# Nanobody design against a ParB/Sulfiredoxin domain protein

The target was a ParB/Sulfiredoxin domain-containing protein from Pseudomonadota.

Target sequence: MSKYAPVNIETDVDGLGSFREENQVWKVTSLIYHVKDQELEVFELPLCGINLATTVWESGDLKIKDFAKHWKRANDADLSYPVILDDDGFIMDGWHRVAKALFLGLSTIKAVRFDKTPACDYIKSD

Starting nanobody (numbered sequentially, not by an antibody scheme): QVQLVESGGGSVQAGGSLRLSCAASGVTSGIALMGWFRQAPGKQREFVAAIDVGDGVPYYADSVKGRFTITRDNAKNTMYLQMDSLKPEDTAVYYCNAVQRSESDNPRDYWGQGTQVTVSS

Co-folded model of the target and the binder:
């Protein structure tokens, strides 16, 4: 056994996280509920149609610990679970699954898409 | 792995009540959403109710609003579905479902084996 503790790179555990657009917030638990309630059909989304120039996790310089965290999340991602798209086709949840699919050289990823984006769960004040 | 064990199913007459339980065991950290689905013979499985484990906000299908109440006992990792004013159309196998966070990358679904609910007129 090493006498030095490993550096902890685990994320918080306050649920499945959230998607934010401006001040609007959707809990991923709410998104999953809406997907299940609406019985949305899973389809194969071409990766070449995804805007990969979008910034999704970090807004500033990427630190080495942040890179390691995202690498672990992508490596642990399970591609059998579809990514969730809003009604415009923007990914609301599943970017680590997209990253894994790109790393593996796949052409498609499983997705579901809302016919109409649900109302946000709350508005976050600035 | 998460294991889900349902209990509380049975037969009652229309207008009666039942309370379903779902106990979660195994590696239960990260369970973020728990809920109930049901499947009647010859029909597709349909959503009944769910509860956000973090903030306790419940969600209900329109067909059960006002009659069913979902609650959770955090200390016991057990979810309950109180079913009141039961109707024959509530007859189905009820399945417990849990969604576990996987490093915030994707949900993992776990399913119980189901418990029969029969409502006779």
């Amino acid at each position: 056994m090493s006498k030095y503790a490993p550096v902890n790179i685990e994320t918080d555990v306050d649920g499945l996280g959230s998607f934010r657009e401006e001040n609007q917030v959707w809990k991923v638990t709410s998104l999953i509920y809406h997907v299940k309630d609406q019985e949305l059909e899973v389809f194969e989304l071409p990766l070449c149609g995804i805007n990969l120039a979008t910034t999704v996790w970090e807004s500033g310089d990427l630190k080495i610990k942040d890179f390691a965290k995202h690498w672990k999340r992508a490596n642990d991602a399970d591609l059998s679970y579809p990514v969730i798209l809003d009604d415009d086709g923007f990914i609301m949840d599943g970017w680590h699954r997209v990253a894994k699919a790109l790393f593996l050289g796949l052409s498609t990823i499983k997705a579901v898409r809302f016919d109409k984006t649900p109302a946000c769960d709350y508005i976050k004040s600035d | 792995q998460v294991q889900l064990v349902e209990s509380g199913g049975g037969s009652v007459q229309a207008g009666g009540s039942l309370r379903l339980s779902c106990a979660a065991s195994g590696v239960t950290s990260g369970i973020a959403l728990m809920g109930w689905f049901r499947q009647a013979p010859g029909k597709q499985r349909e959503f009944v109710a769910a509860i956000d484990v973090g903030d306790g906000v419940p969600y209900y299908a329109d067909s059960v609003k006002g009659r069913f109440t979902i609650t959770r006992d955090n200390a016991k990792n057990t979810m309950y579905l109180q079913m009141d004013s039961l109707k024959p159309e509530d007859t189905a196998v009820y399945y417990c479902n849990a969604v576990q966070r996987s490093e915030s990358d994707n949900p993992r679904d776990y399913w119980g084996q189901g418990t029969q609910v029969t409502v006779s007129s």

All structures and binding outcomes here were computational predictions, and none was measured.

## Step 1: P107→N

P107→N in CDR3 was predicted to boost binding. Proline had rested against target I32 and Y81, whereas asparagine kept only I32. Binder R101 gained packing on target V28, while binder L33 and D105 lost some of theirs. These contacts did not clearly explain the gain, though removing proline's ring may have let the loop settle differently. This design became the parent.

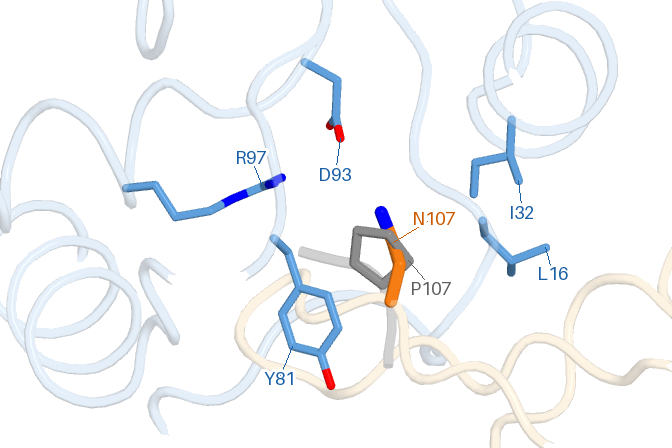
P107→N near target I32, Y81 and D93, with the old side chain gray, the new one orange and target residues blue. Throughout, dashed lines are the polar contacts of just the one model drawn; a bond that most other predictions lack is treated as absent in the text.

## Step 2: N106→L

N106→L in CDR3 brought a predicted loss and was dropped. Asparagine had hydrogen-bonded to the target backbone at D76 and D78 and lain against A77, D78 and Y81. Leucine, whose side chain cannot hydrogen-bond, touched only D78. This stretch of the target apparently favored a polar partner.

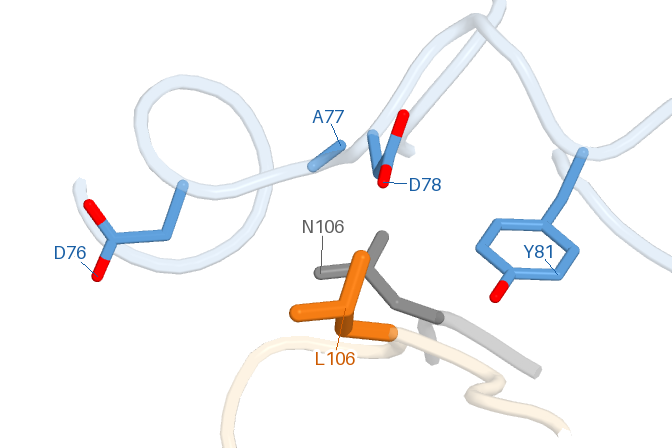
N106→L beside target D76, A77, D78 and Y81.

## Step 3: R108→V

R108→V in CDR3 was predicted to be neutral, so the parent stayed. Valine leaned on target Y81 as arginine had, suggesting that this contact needed neither a long side chain nor a positive charge.

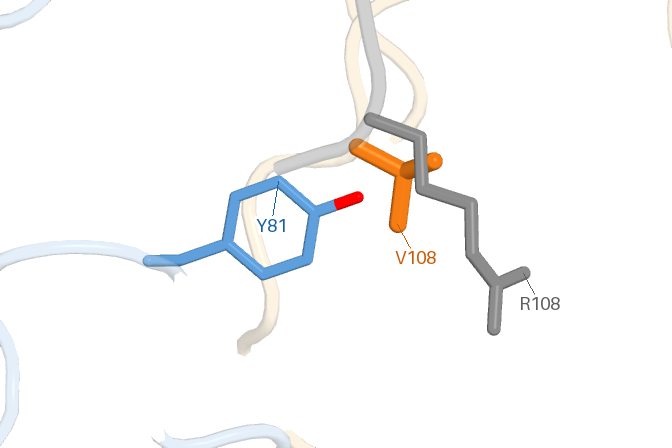
R108→V next to target Y81.

## Step 4: D109→S

D109→S in CDR3 was predicted to diminish binding sharply and was discarded. Aspartate had formed a salt bridge with K36 on a target helix. The short, uncharged serine lost it and only grazed target Y81. The size of the loss suggested that this charge pair anchored the loop.

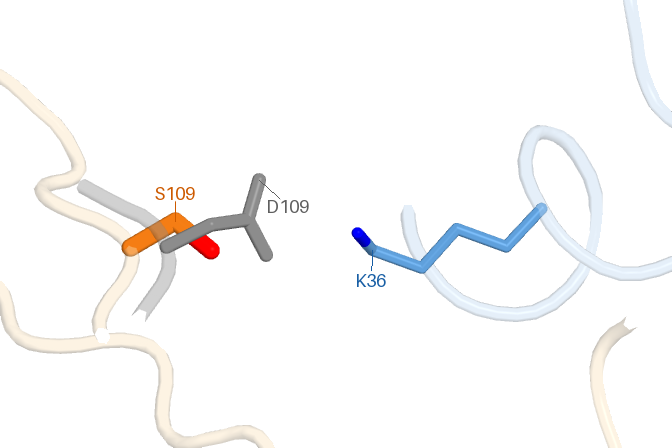
D109→S with target K36.

## Step 5: L33→F

L33→F in CDR1 was predicted to be deleterious, and leucine was retained. Phenylalanine preserved the packing on target I32 and Y33 and also reached K36. The added contact did not account for a loss, although a rigid ring may have fitted this helix less well.

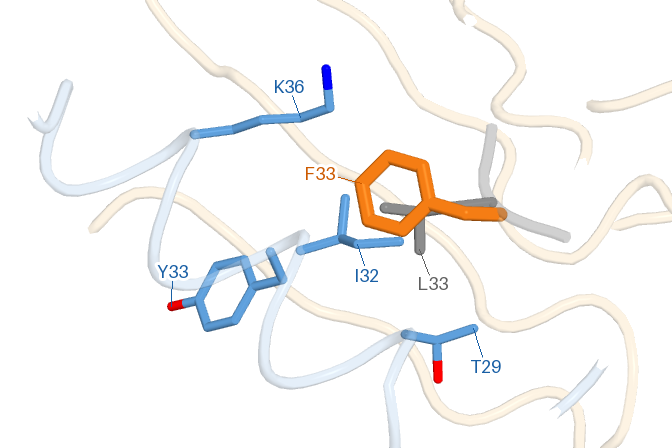
L33→F facing target T29, I32, Y33 and K36.

## Step 6: N107→L

For N107→L in CDR3, the result was a predicted loss, leaving the parent in place. Leucine traded asparagine's contact with target I32 for L16 and Y81. Meanwhile, binder E103 lost its backbone hydrogen bond to target R73, and binder N106 came off Y81. Like the original proline, a nonpolar residue here seemed to suit the loop less well than asparagine.

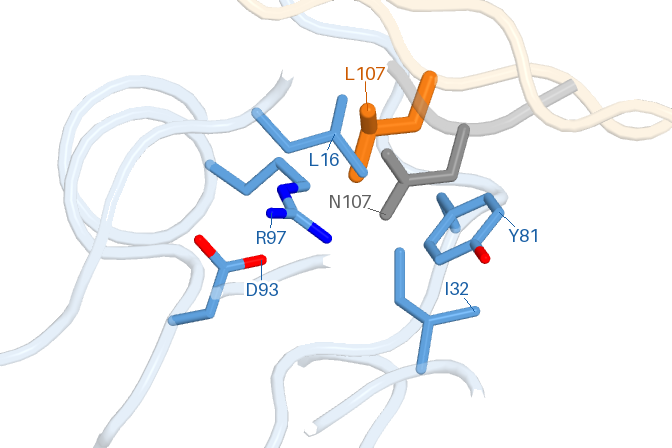
N107→L among target L16, I32, Y81, D93 and R97.

## Step 7: D52→Y

D52→Y in CDR2 was predicted to be strongly deleterious and was rejected. Aspartate had made a salt bridge with target K27 while hydrogen-bonding to and packing against T29. With tyrosine, no reliable binding arrangement emerged, so its contacts could not be interpreted. Removing the charge was one plausible cause.

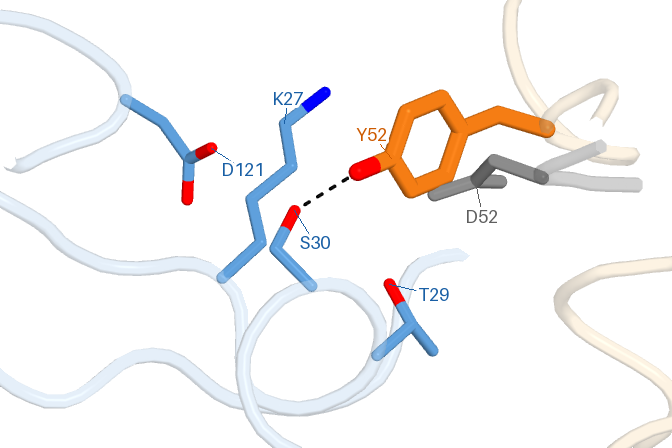
D52→Y near target K27, T29 and S30.

## Step 8: R101→Y

R101→Y in CDR3 was predicted to diminish binding, so arginine stayed. In the parent, it had packed on target V28 and formed a salt bridge with D93, despite lying near the like-charged R97. Tyrosine kept the packing but offered D93 only a hydrogen bond. The charge pair was probably worth more than any relief from repulsion.

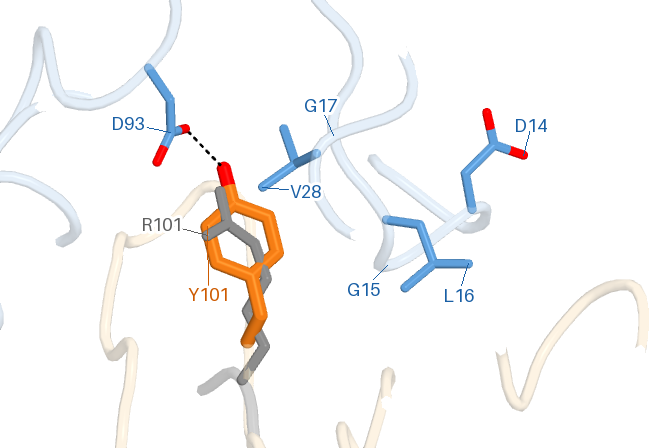
R101→Y with target L16, V28 and D93.

## Step 9: D55→S

D55→S in CDR2 gave a predicted loss and was set aside. The salt bridge to target K27 became a hydrogen bond, and binder Y59 lost its contacts with target K27 and S30. New hydrogen bonds from CDR3 did not compensate. K27 appeared to favor a charged partner over a merely polar one.

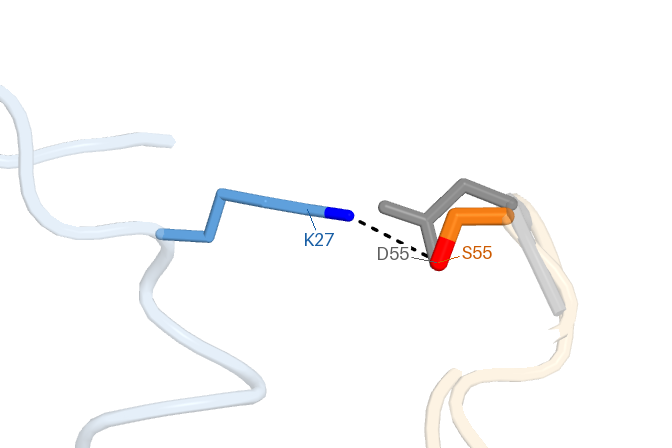
D55→S beside target K27.

## Step 10: R108→Y

R108→Y in CDR3 left predicted binding essentially unchanged and was not adopted. Tyrosine lay against target Y81, as arginine and valine had. Basic, branched and aromatic side chains thus all served about equally here.

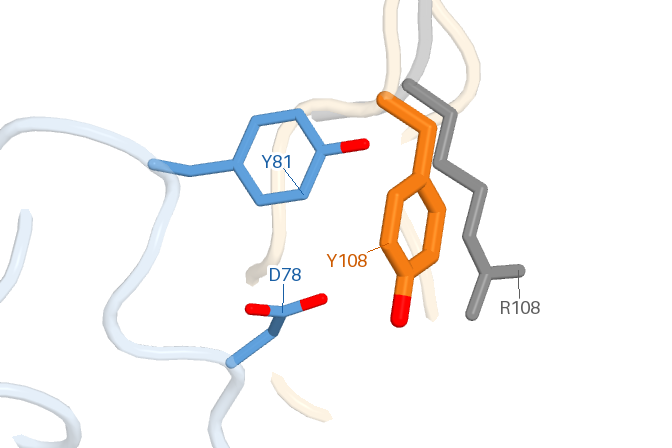
R108→Y near target D78 and Y81.

## Step 11: A32→I

A32→I in CDR1 was predicted to be beneficial. Alanine had hardly reached target T29, whereas isoleucine packed against both T29 and L16. Binder L33 also regained T29, and binder N107 hydrogen-bonded to target D93. The larger hydrophobic side chain probably filled space that alanine had left open. This design became the new parent.

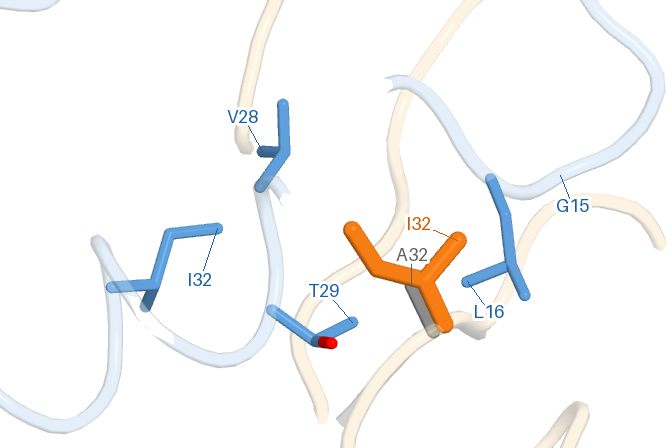
Binder A32→I near target L16, V28 and T29.

## Step 12: D105→Y

D105→Y in CDR3 was predicted to be neutral, and the parent was kept. Aspartate had hydrogen-bonded to target H96 and, through its backbone, to R97. Tyrosine instead hydrogen-bonded to R73 and rested on R73 and H96. Neighboring binder residues both gained and lost contacts, so one arrangement seemed to replace another of similar value.

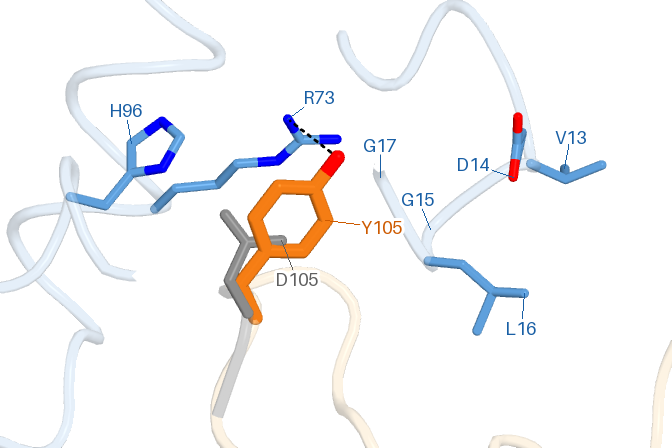
D105→Y with target L16, R73 and H96.

## Step 13: R101→E

A predicted loss followed R101→E in CDR3, and the change was dropped. Glutamate gave up the packing on target V28 and the salt bridge to D93, only brushing L16 and R73. Together with the tyrosine result, this suggested that pairing a positive charge with D93 mattered more than avoiding one near target R97.

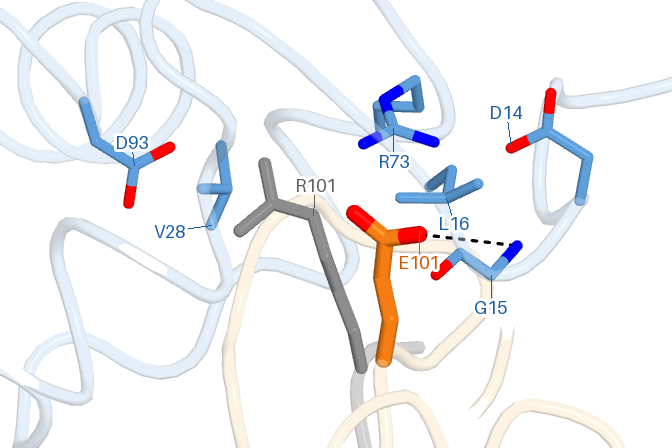
R101→E near target L16, V28, R73 and D93.

## Step 14: S102→R

S102→R in CDR3 made no appreciable difference to predicted binding, so serine remained. Neither residue held a lasting contact with the target. An added charge apparently offered little without a partner to engage.

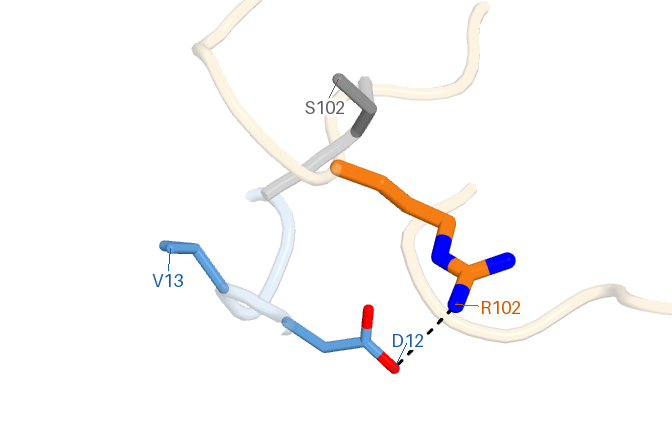
S102→R with target D12 and V13.

## Step 15: D105→R

D105→R in CDR3 was predicted to be neutral and was not carried forward. Arginine kept the backbone hydrogen bond to target R97 but lost the bond to H96. It gained a salt bridge with target D12 and packing on L16, while approaching the positive R73. These effects may have canceled, illustrating that a new salt bridge need not improve a design.

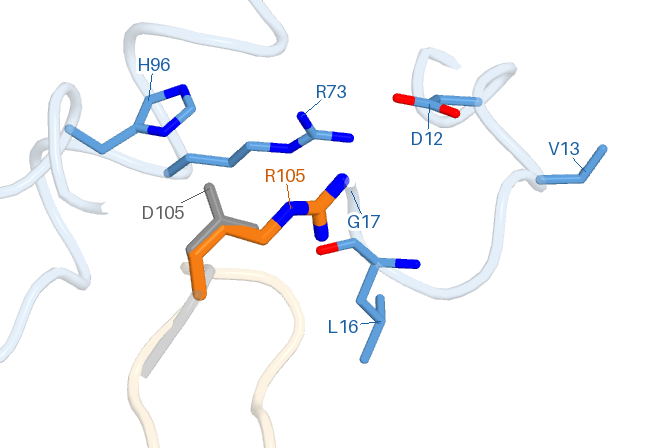
D105→R among target D12, L16, R73 and H96.

## Step 16: D52→N

D52→N in CDR2 produced a large predicted loss and was rejected. Asparagine, nearly the same shape as aspartate, preserved the hydrogen bond and packing with target T29. The salt bridge to K27 vanished, however, as did binder Y59's hydrogen bond to that lysine. This close comparison pointed to the negative charge as the key feature.

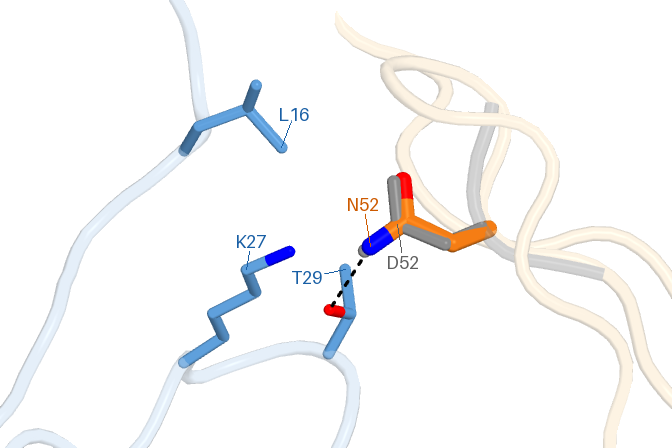
D52→N beside target L16, K27 and T29.

## Step 17: N106→D

N106→D in CDR3 was predicted to boost binding. Aspartate kept the packing on target A77, D78 and Y81 and the hydrogen bond to the D78 backbone. It lost the bond to D76 but added a salt bridge with target R97, while binder S104 gained contacts with target R73 and A77. Unlike leucine, it largely preserved asparagine's fit, and its charge probably supplied the gain. This design became the parent.

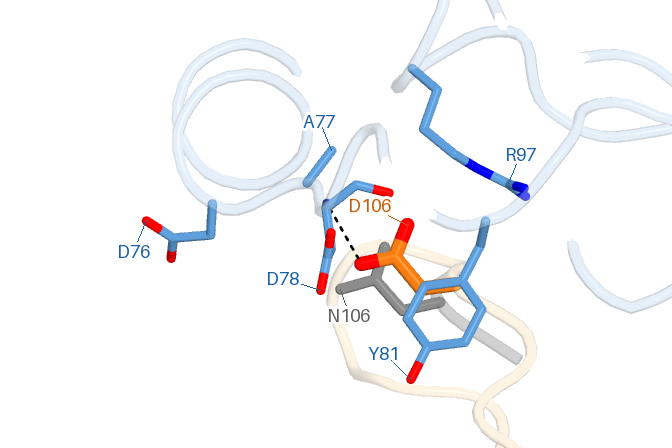
N106→D with target D76, A77, D78, Y81 and R97.

## Step 18: D52→Y

D52→Y in CDR2, now made on the updated parent, was predicted to diminish binding greatly and was discarded. Tyrosine still touched target T29 but lost the hydrogen bond to it and the salt bridge to K27. Binder Y59 also let go of target K27 and S30. As with asparagine, losing the charge seemed to unsettle the surrounding contacts.

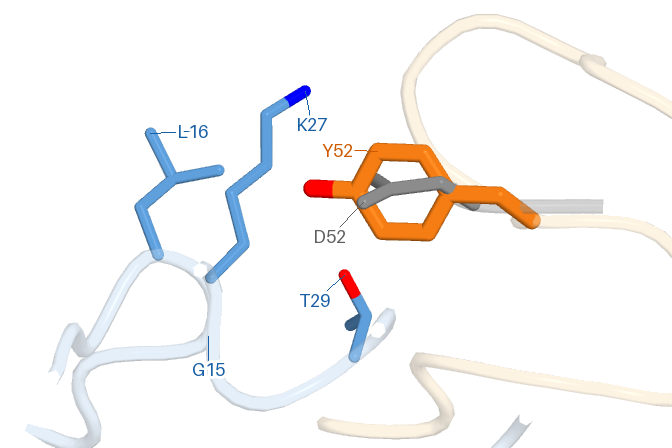
D52→Y near target L16, K27 and T29.

## The resulting design

The best design came from step 17 and carried A32→I/N106→D/P107→N. It showed a large predicted gain in binding over the start, with a confidently modelled interface.

Final sequence: QVQLVESGGGSVQAGGSLRLSCAASGVTSGIILMGWFRQAPGKQREFVAAIDVGDGVPYYADSVKGRFTITRDNAKNTMYLQMDSLKPEDTAVYYCNAVQRSESDDNRDYWGQGTQVTVSS

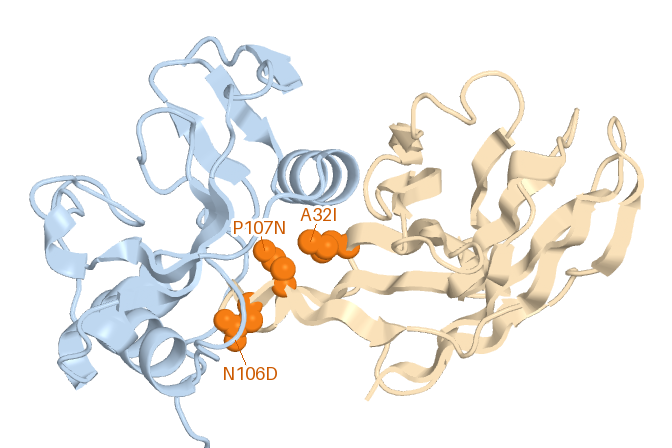
The final complex, with the target pale blue, the binder pale orange and side chains that differ from the start as orange spheres.

## What this target wanted from a binder

Above all, the predictions favored acidic partners for the target's basic residues: binder D52 and D55 for K27, D109 for K36, and D106 for R97. Binder R101 supplied the opposite pairing with target D93. Beside it, asparagine was preferred at binder position 107 and also hydrogen-bonded to D93 in the final model.

For packing, the predictions favored aliphatic side chains in CDR1, with isoleucine at 32 and leucine at 33 against the target helix bearing T29. Binder F37, F47, Y59 and V99 also lay along that helix, but were never varied. Binder positions 102, 105 and 108 tolerated the replacements tried without benefiting from them.

The changes to avoid, by these predictions, were removing the charge at binder position 52 or 109 and, less severely, at 55 or 101. Leucine at 106 or 107 and phenylalanine at 33 were also disfavored. Extra hydrophobic bulk was predicted to help only at position 32, where a small side chain had barely reached the target.